The surface this binder covers is a mostly helical patch on YerC/YecD, a bacterial TrpR-like protein. It runs from a tyrosine and a glutamine, across several small side chains, to a stretch bearing arginines. Our minibinder has 66 residues and lays two helices against it.

The target sequence is: MESYSSKLRSAEADALFDAILSLRSREECYRFFEDICTIAELKSIAQRWDVACKLDDGVTYQEIAQQLSASTATISRVNRCLSYGAGGYRLLLDRKRENEEGR

The starting binder is: NEEEGSEEEEEEEFIEEADLAYLAELEKAYESYGRMGDEIMQRWTYEEMESVIADIIRRRRRRRAR

The two are predicted to dock like this:
């Protein structure tokens, strides 16, 4: 029973995550995140996800920097989250791989 | 083999440059949290900086051992 217990828990964060969990489509994701994020914030979050996917595929730092125009600091941060973080990237990357293989 | 070794050395150097760039961002964040009085985030930032530095040193030692 190895559940994750965040030290950042709060009633406000719980309510936000409940709202996120109620989203039912990509369209609803765009609507919600466009309202809650600035354009720059959303682009940055999307870029970090793309970097995580590339790292999981075995793409080198140099290729990621060239392909995504991502800063090297961003690549380092994302890779460290994959290695030492809360497991959030790993969780969703594993689901993505399972969906692609489970045809 | 020597061509493969050179490519690995270039990638390792790029990884270190990326870690140093991230460390520079952490230093700026550390100073900002200090000015804001956010002790929790300042401590987290310092601990992350230590972790990045430790990894850089560990990789340098492994490179010298080869």

Every structure and effect here comes from computer prediction, and none is measured. Each round alters the running best, initially this starting design.

We begin with Glu11Gln, Ile15Pro and Asp55Glu, which together are predicted to bind far worse than the running best. No reliable pose emerges. Originally, the binder's Glu11 hydrogen-bonds to the target's Tyr61 backbone and Gln62, Ile15 rests against Tyr61, and Asp55 pairs with Arg80. Proline may disrupt the first helix, but we cannot separate the substitutions.

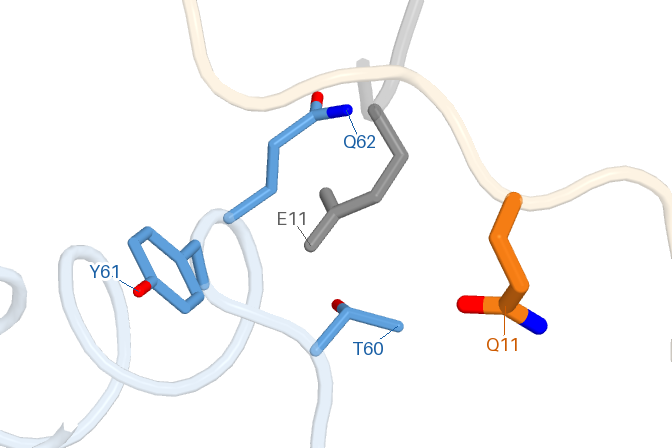
Glu11Gln, laid onto the earlier pose near Thr60, Tyr61 and Gln62, with the old side chain gray, the new one orange and target residues blue. Only one of the repeated predictions is pictured each time, with dashes for its possible hydrogen bonds; some don't hold up in repeat predictions, and the text doesn't count them.

For Glu17Gln, Ser51Gly and Ile57Glu, the computed effect on binding is favorable. In the second helix, Ser51 hydrogen-bonded to the target's Arg80, and glycine now does so through its backbone. Binder Glu48 also settles against Arg80, while Asp55 stops leaning on target Tyr84. Position 17 still grazes target Thr72, and 57 has no lasting contact. Glycine may make room for the arginine, though the credit is shared. All three carry forward.

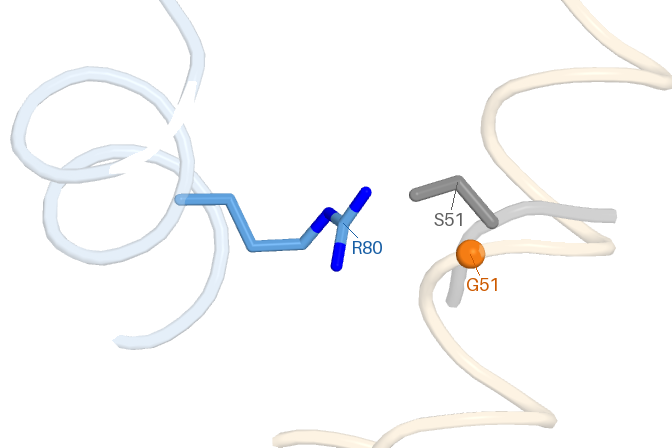
Ser51Gly beside the target's Arg80.

Phe14Asn, in the first helix, is expected to make the binder inferior to the running best. The phenyl ring lay against the target's Tyr61, Gln62, Ala65 and Thr72. Asparagine offers only a hydrogen bond to Gln62, and binder Glu11 loses its own bonds to that residue. A small polar group apparently cannot replace broad nonpolar contact.

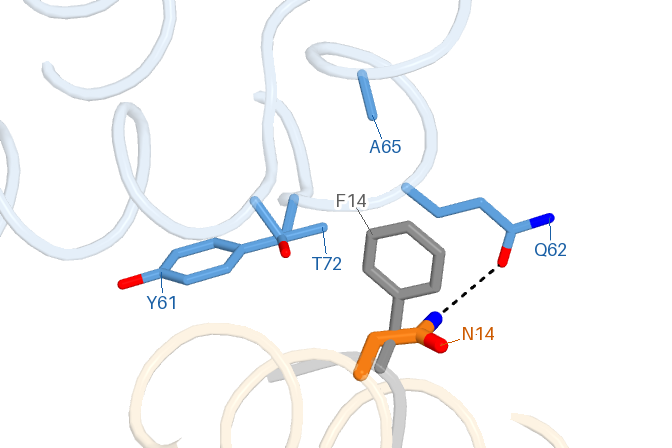
Phe14Asn among the target's Tyr61, Gln62, Ala65 and Thr72.

The predicted verdict on Ile15Phe is greatly reduced binding. Isoleucine sat against the target's Tyr61, and with phenylalanine the binder finds no dependable pose. Both are hydrophobic, so I suspect the ring is the wrong size or shape.

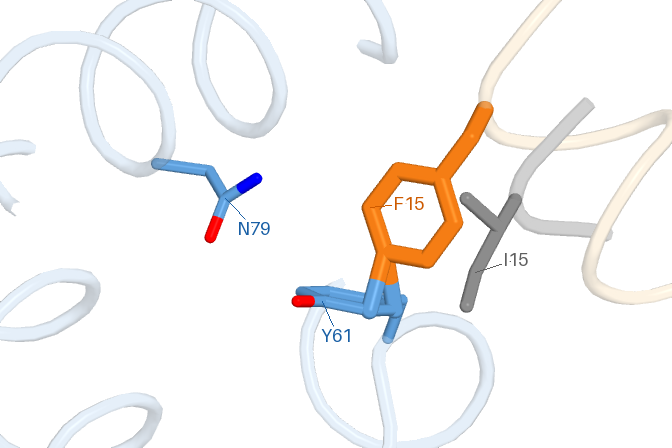
Ile15Phe near the target's Tyr61 and Asn79.

Swap in Asp19Leu and the modelled binder ends up binding about like the running best. Aspartate hydrogen-bonded to the target's Ser76. Leucine's side chain cannot, but the binder's backbone at 18 and 19 takes over, which may compensate. We keep aspartate for now.

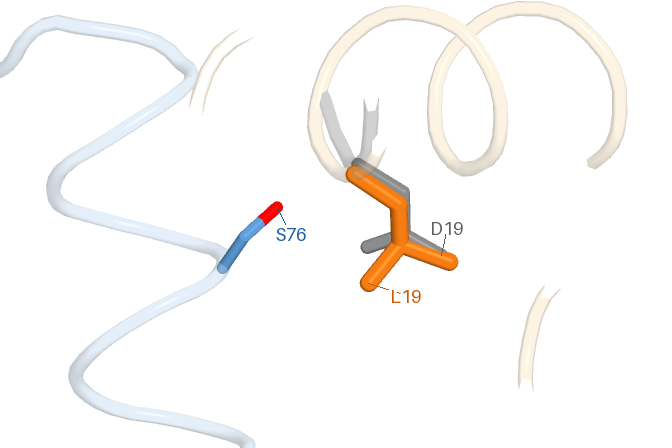
Asp19Leu beside the target's Ser76.

Relative to the running best, Glu7Thr with Phe14Tyr and Glu48Asp is predicted to bind worse. Tyrosine keeps the ring's partners, but the shorter Asp48 loses the salt bridge to the target's Arg80. Position 7 gives up a faint contact with target Gln62, and binder Glu11 loses a hydrogen bond there. Any of these could contribute.

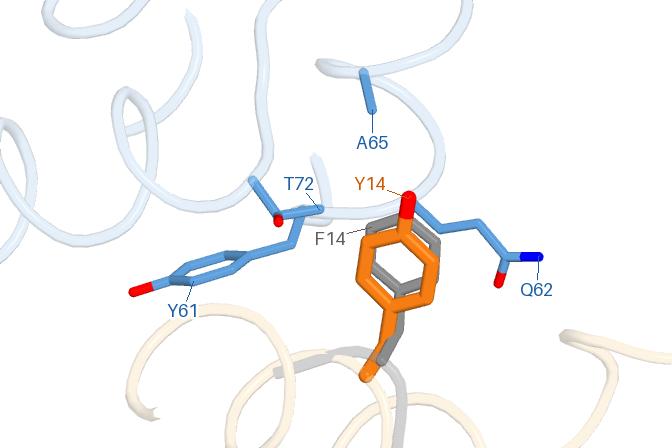
Phe14Tyr among the target's Tyr61, Gln62, Ala65 and Thr72.

Phe14Ala has an unfavorable computed effect on binding. Where the ring spread across the target from Tyr61 to Thr72, a methyl group only brushes Tyr61 and Gln62. Taken with asparagine, this suggests that the site needs bulk.

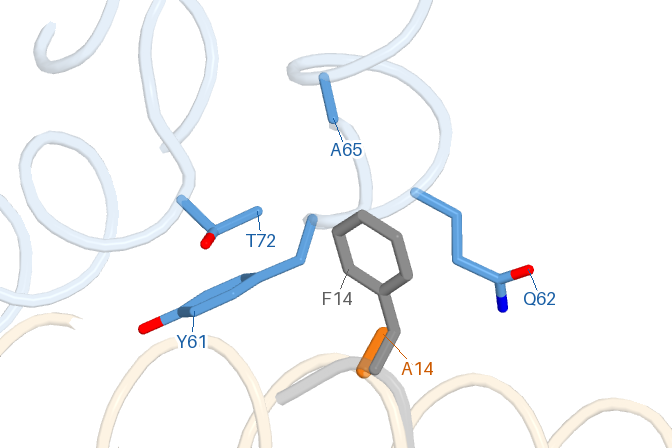
Phe14Ala with the target's Tyr61, Gln62, Ala65 and Thr72.

Ala18Glu, Gly51Thr and Val52Trp are expected to leave the binder far inferior, and no trustworthy pose remains. Ala18 nestled against the target's Tyr61 and Thr72, while Gly51 and Val52 met Arg80. Each substitution adds bulk at the interface, so crowding is plausible, though we cannot say where.

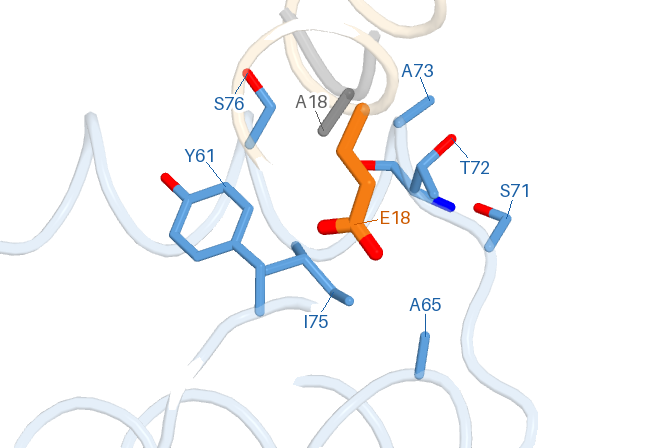
Ala18Glu, laid onto the earlier pose, with target residues including Tyr61, Thr72 and Ser76.

On Tyr22Gln, the modelled verdict is much reduced binding. This first-helix tyrosine covered the target's Ala73, Ser76, Arg77 and Arg80. Glutamine reaches all but Arg80, and binder Glu25 comes away from Ala73. A flat aromatic ring suits arginine side chains, and a flexible amide probably covers this surface poorly.

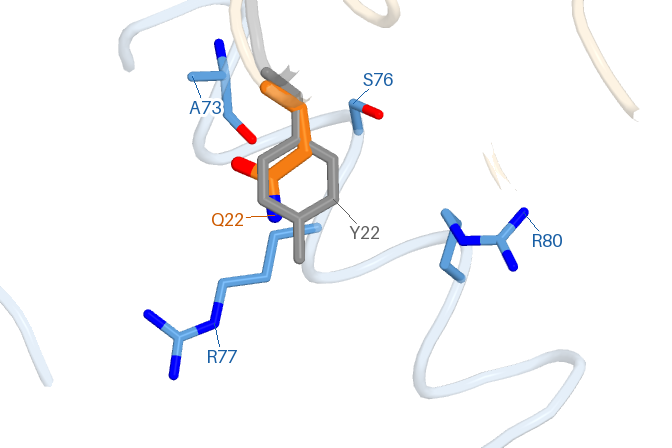
Tyr22Gln facing the target's Ala73, Ser76, Arg77 and Arg80.

Bring in Glu11Asp, Ala21Val and Glu48Asn, and we have a far weaker predicted binder, with no credible pose. Aspartate shortens the reach toward the target's Tyr61 and Gln62, valine adds bulk against Ala73, and asparagine removes a charge paired with Arg80. Their separate costs are unknown.

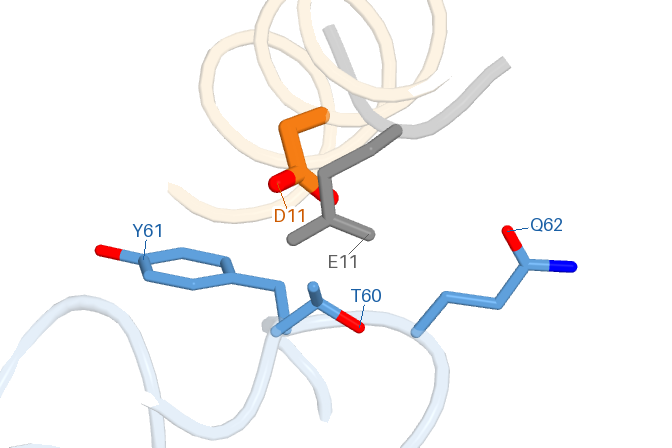
Glu11Asp near the target's Thr60, Tyr61 and Gln62.

Glu48Ile is predicted to bind about the same as the running best. Glutamate lay along the target's Arg80 in a salt bridge, whereas isoleucine scarcely reaches it. That bridge seems dispensable here, perhaps because binder Asp55 also pairs with the arginine. Glutamate stays.

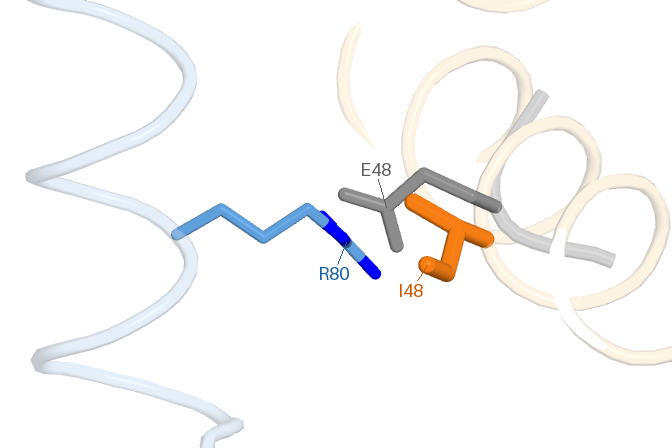
Glu48Ile beside the target's Arg80.

The computed effect of Tyr22Ser, Asp55Leu and Arg58Val is strongly unfavorable. Serine touches the target's Ala73 and hydrogen-bonds to Arg80, but abandons Ser76 and Arg77. Leucine trades the Arg80 salt bridge for nonpolar contact, and position 58 loses its light touch on target Tyr84. Binder Glu48 and Gly51 also loosen their hold on Arg80. This fits a need for the ring at 22, without isolating it.

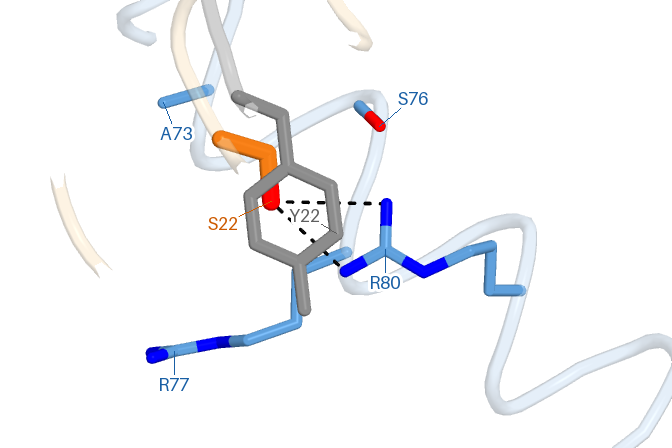
Tyr22Ser facing the target's Ala73, Ser76, Arg77 and Arg80.

Trp44Glu is expected to make the binder superior to the running best. In the second helix, tryptophan only skimmed the target's Leu8. Glutamate forms a salt bridge with Lys7, in a target loop. A matched charge seems more useful here than a large ring with little to cover, and we carry it forward.

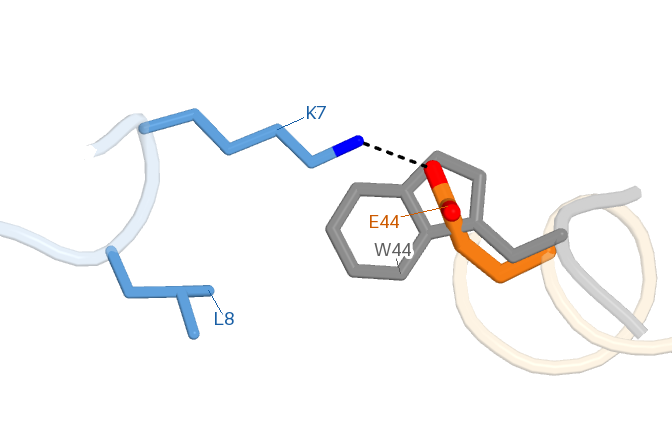
Trp44Glu near the target's Lys7 and Leu8.

The predicted verdict on Glu7Ala, Asp19Asn and Ile40Glu is improved binding. Asparagine keeps aspartate's hydrogen bond to the target's Ser76, now without the charge. Binder positions 7 and 40 make no persistent contact before or after, so the contacts do not explain the gain. All three join the running best.

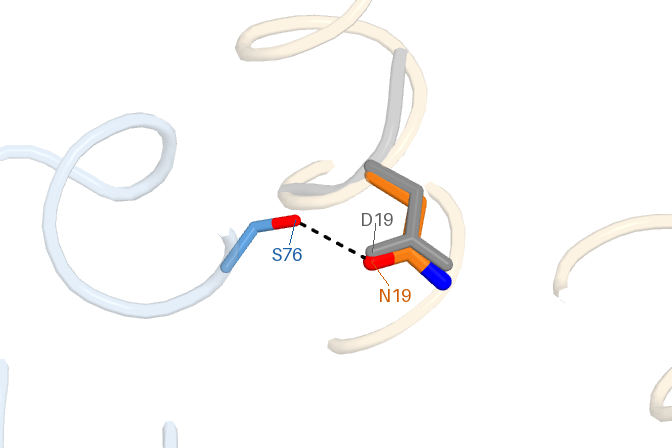
Asp19Asn beside the target's Ser76.

With Glu44Trp, Gly51Ser and Asp55Glu, the modelled binder ends up weaker. Restoring tryptophan removes the bridge to the target's Lys7. Serine hydrogen-bonds to Arg80 in place of glycine's backbone, while the longer Glu55 loses its salt bridge and merely grazes Arg80 and Tyr84. The lost charge pairs are a likely reason, consistent with the single substitution at 44.

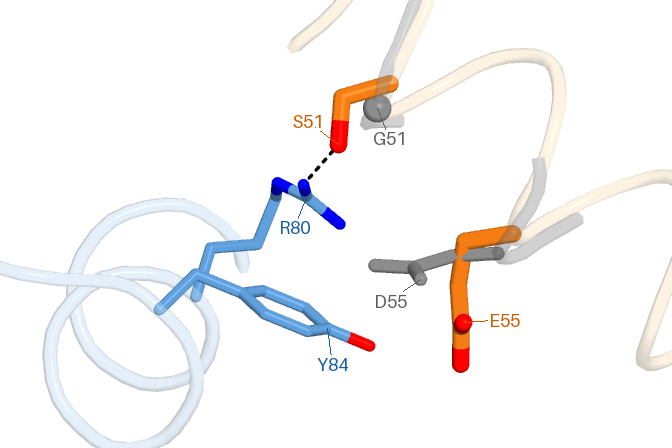
Asp55Glu and Gly51Ser near the target's Arg80 and Tyr84.

Against the running best, Ile15Val with Asn19Glu and Gly51Glu is predicted to bind worse. Valine still meets the target's Tyr61, Glu19 loses the hydrogen bond to Ser76, and Glu51 replaces a backbone bond to Arg80 with a salt bridge. Adding a charge pair does not guarantee a gain overall.

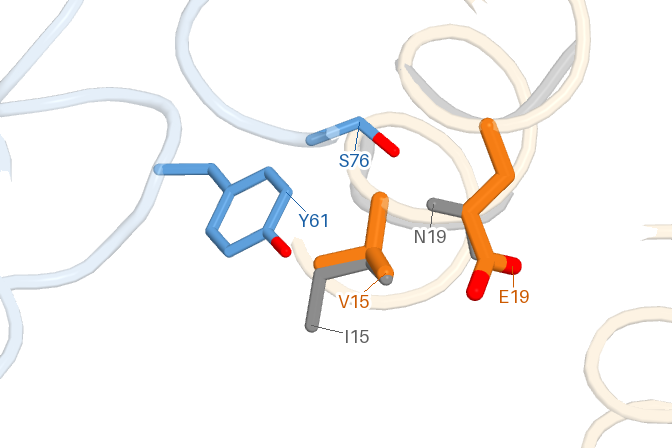
Ile15Val and Asn19Glu near the target's Tyr61 and Ser76.

For Glu10Asp, Gln17His and Glu48Ala, the computed effect is unfavorable. Binder positions 10 and 17 remain in glancing contact with the target's Gln62 and Thr72, while alanine loses the Arg80 bridge. It is tempting to blame that bridge, but isoleucine gave it up earlier at no evident cost, so the cause stays open.

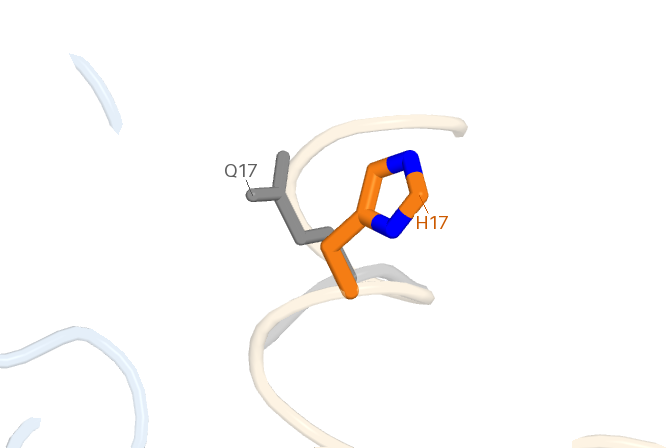
Gln17His, with no target residue close enough to be drawn.

Asn19Val is expected to leave the binder inferior to the running best. Asparagine hydrogen-bonded to the target's Ser76, and valine hardly contacts it. Leucine was tolerated in an earlier design while the backbone supplied that bond, so what may matter is keeping the bond by either route.

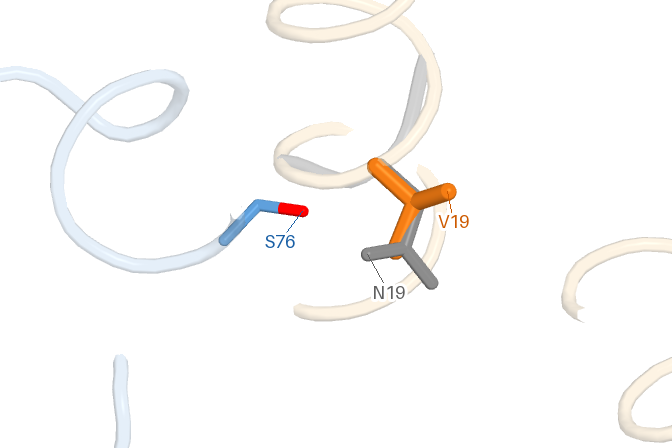
Asn19Val beside the target's Ser76.

The best design overall therefore carries Glu7Ala, Glu17Gln, Asp19Asn, Ile40Glu, Trp44Glu, Ser51Gly and Ile57Glu. It is predicted to bind far better than the start, with a confidently modelled interface.

Its sequence is: NEEEGSAEEEEEEFIEQANLAYLAELEKAYESYGRMGDEEMQRETYEEMEGVIADIERRRRRRRAR

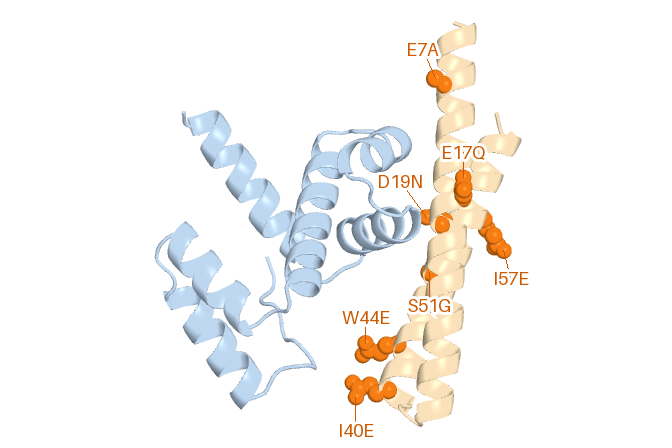
The whole final complex, with the target pale blue, the binder pale orange and the side chains that differ from the start as orange spheres.

So what does this target want? On the binder's first helix, the predictions favor aromatic rings at 14, against the target's Tyr61, Gln62, Ala65 and Thr72, and at 22, across Ala73, Ser76 and Arg77. They favor isoleucine at 15 beside Tyr61, and a residue at 19, such as asparagine, that preserves a hydrogen bond to Ser76. Glutamate at 11 and alanines at 18 and 21 are worth retaining, although they were only changed in combination.

On the second helix, the predictions favor glutamate at 44 for the target's Lys7. Around Arg80, they lean toward glycine at 51 and aspartate at 55, again on combined evidence, while 48 accepts glutamate or isoleucine. They argue against shrinking either aromatic ring, putting phenylalanine at 15 or valine at 19, and, less certainly, placing proline in the first helix or extra bulk where small residues meet the target.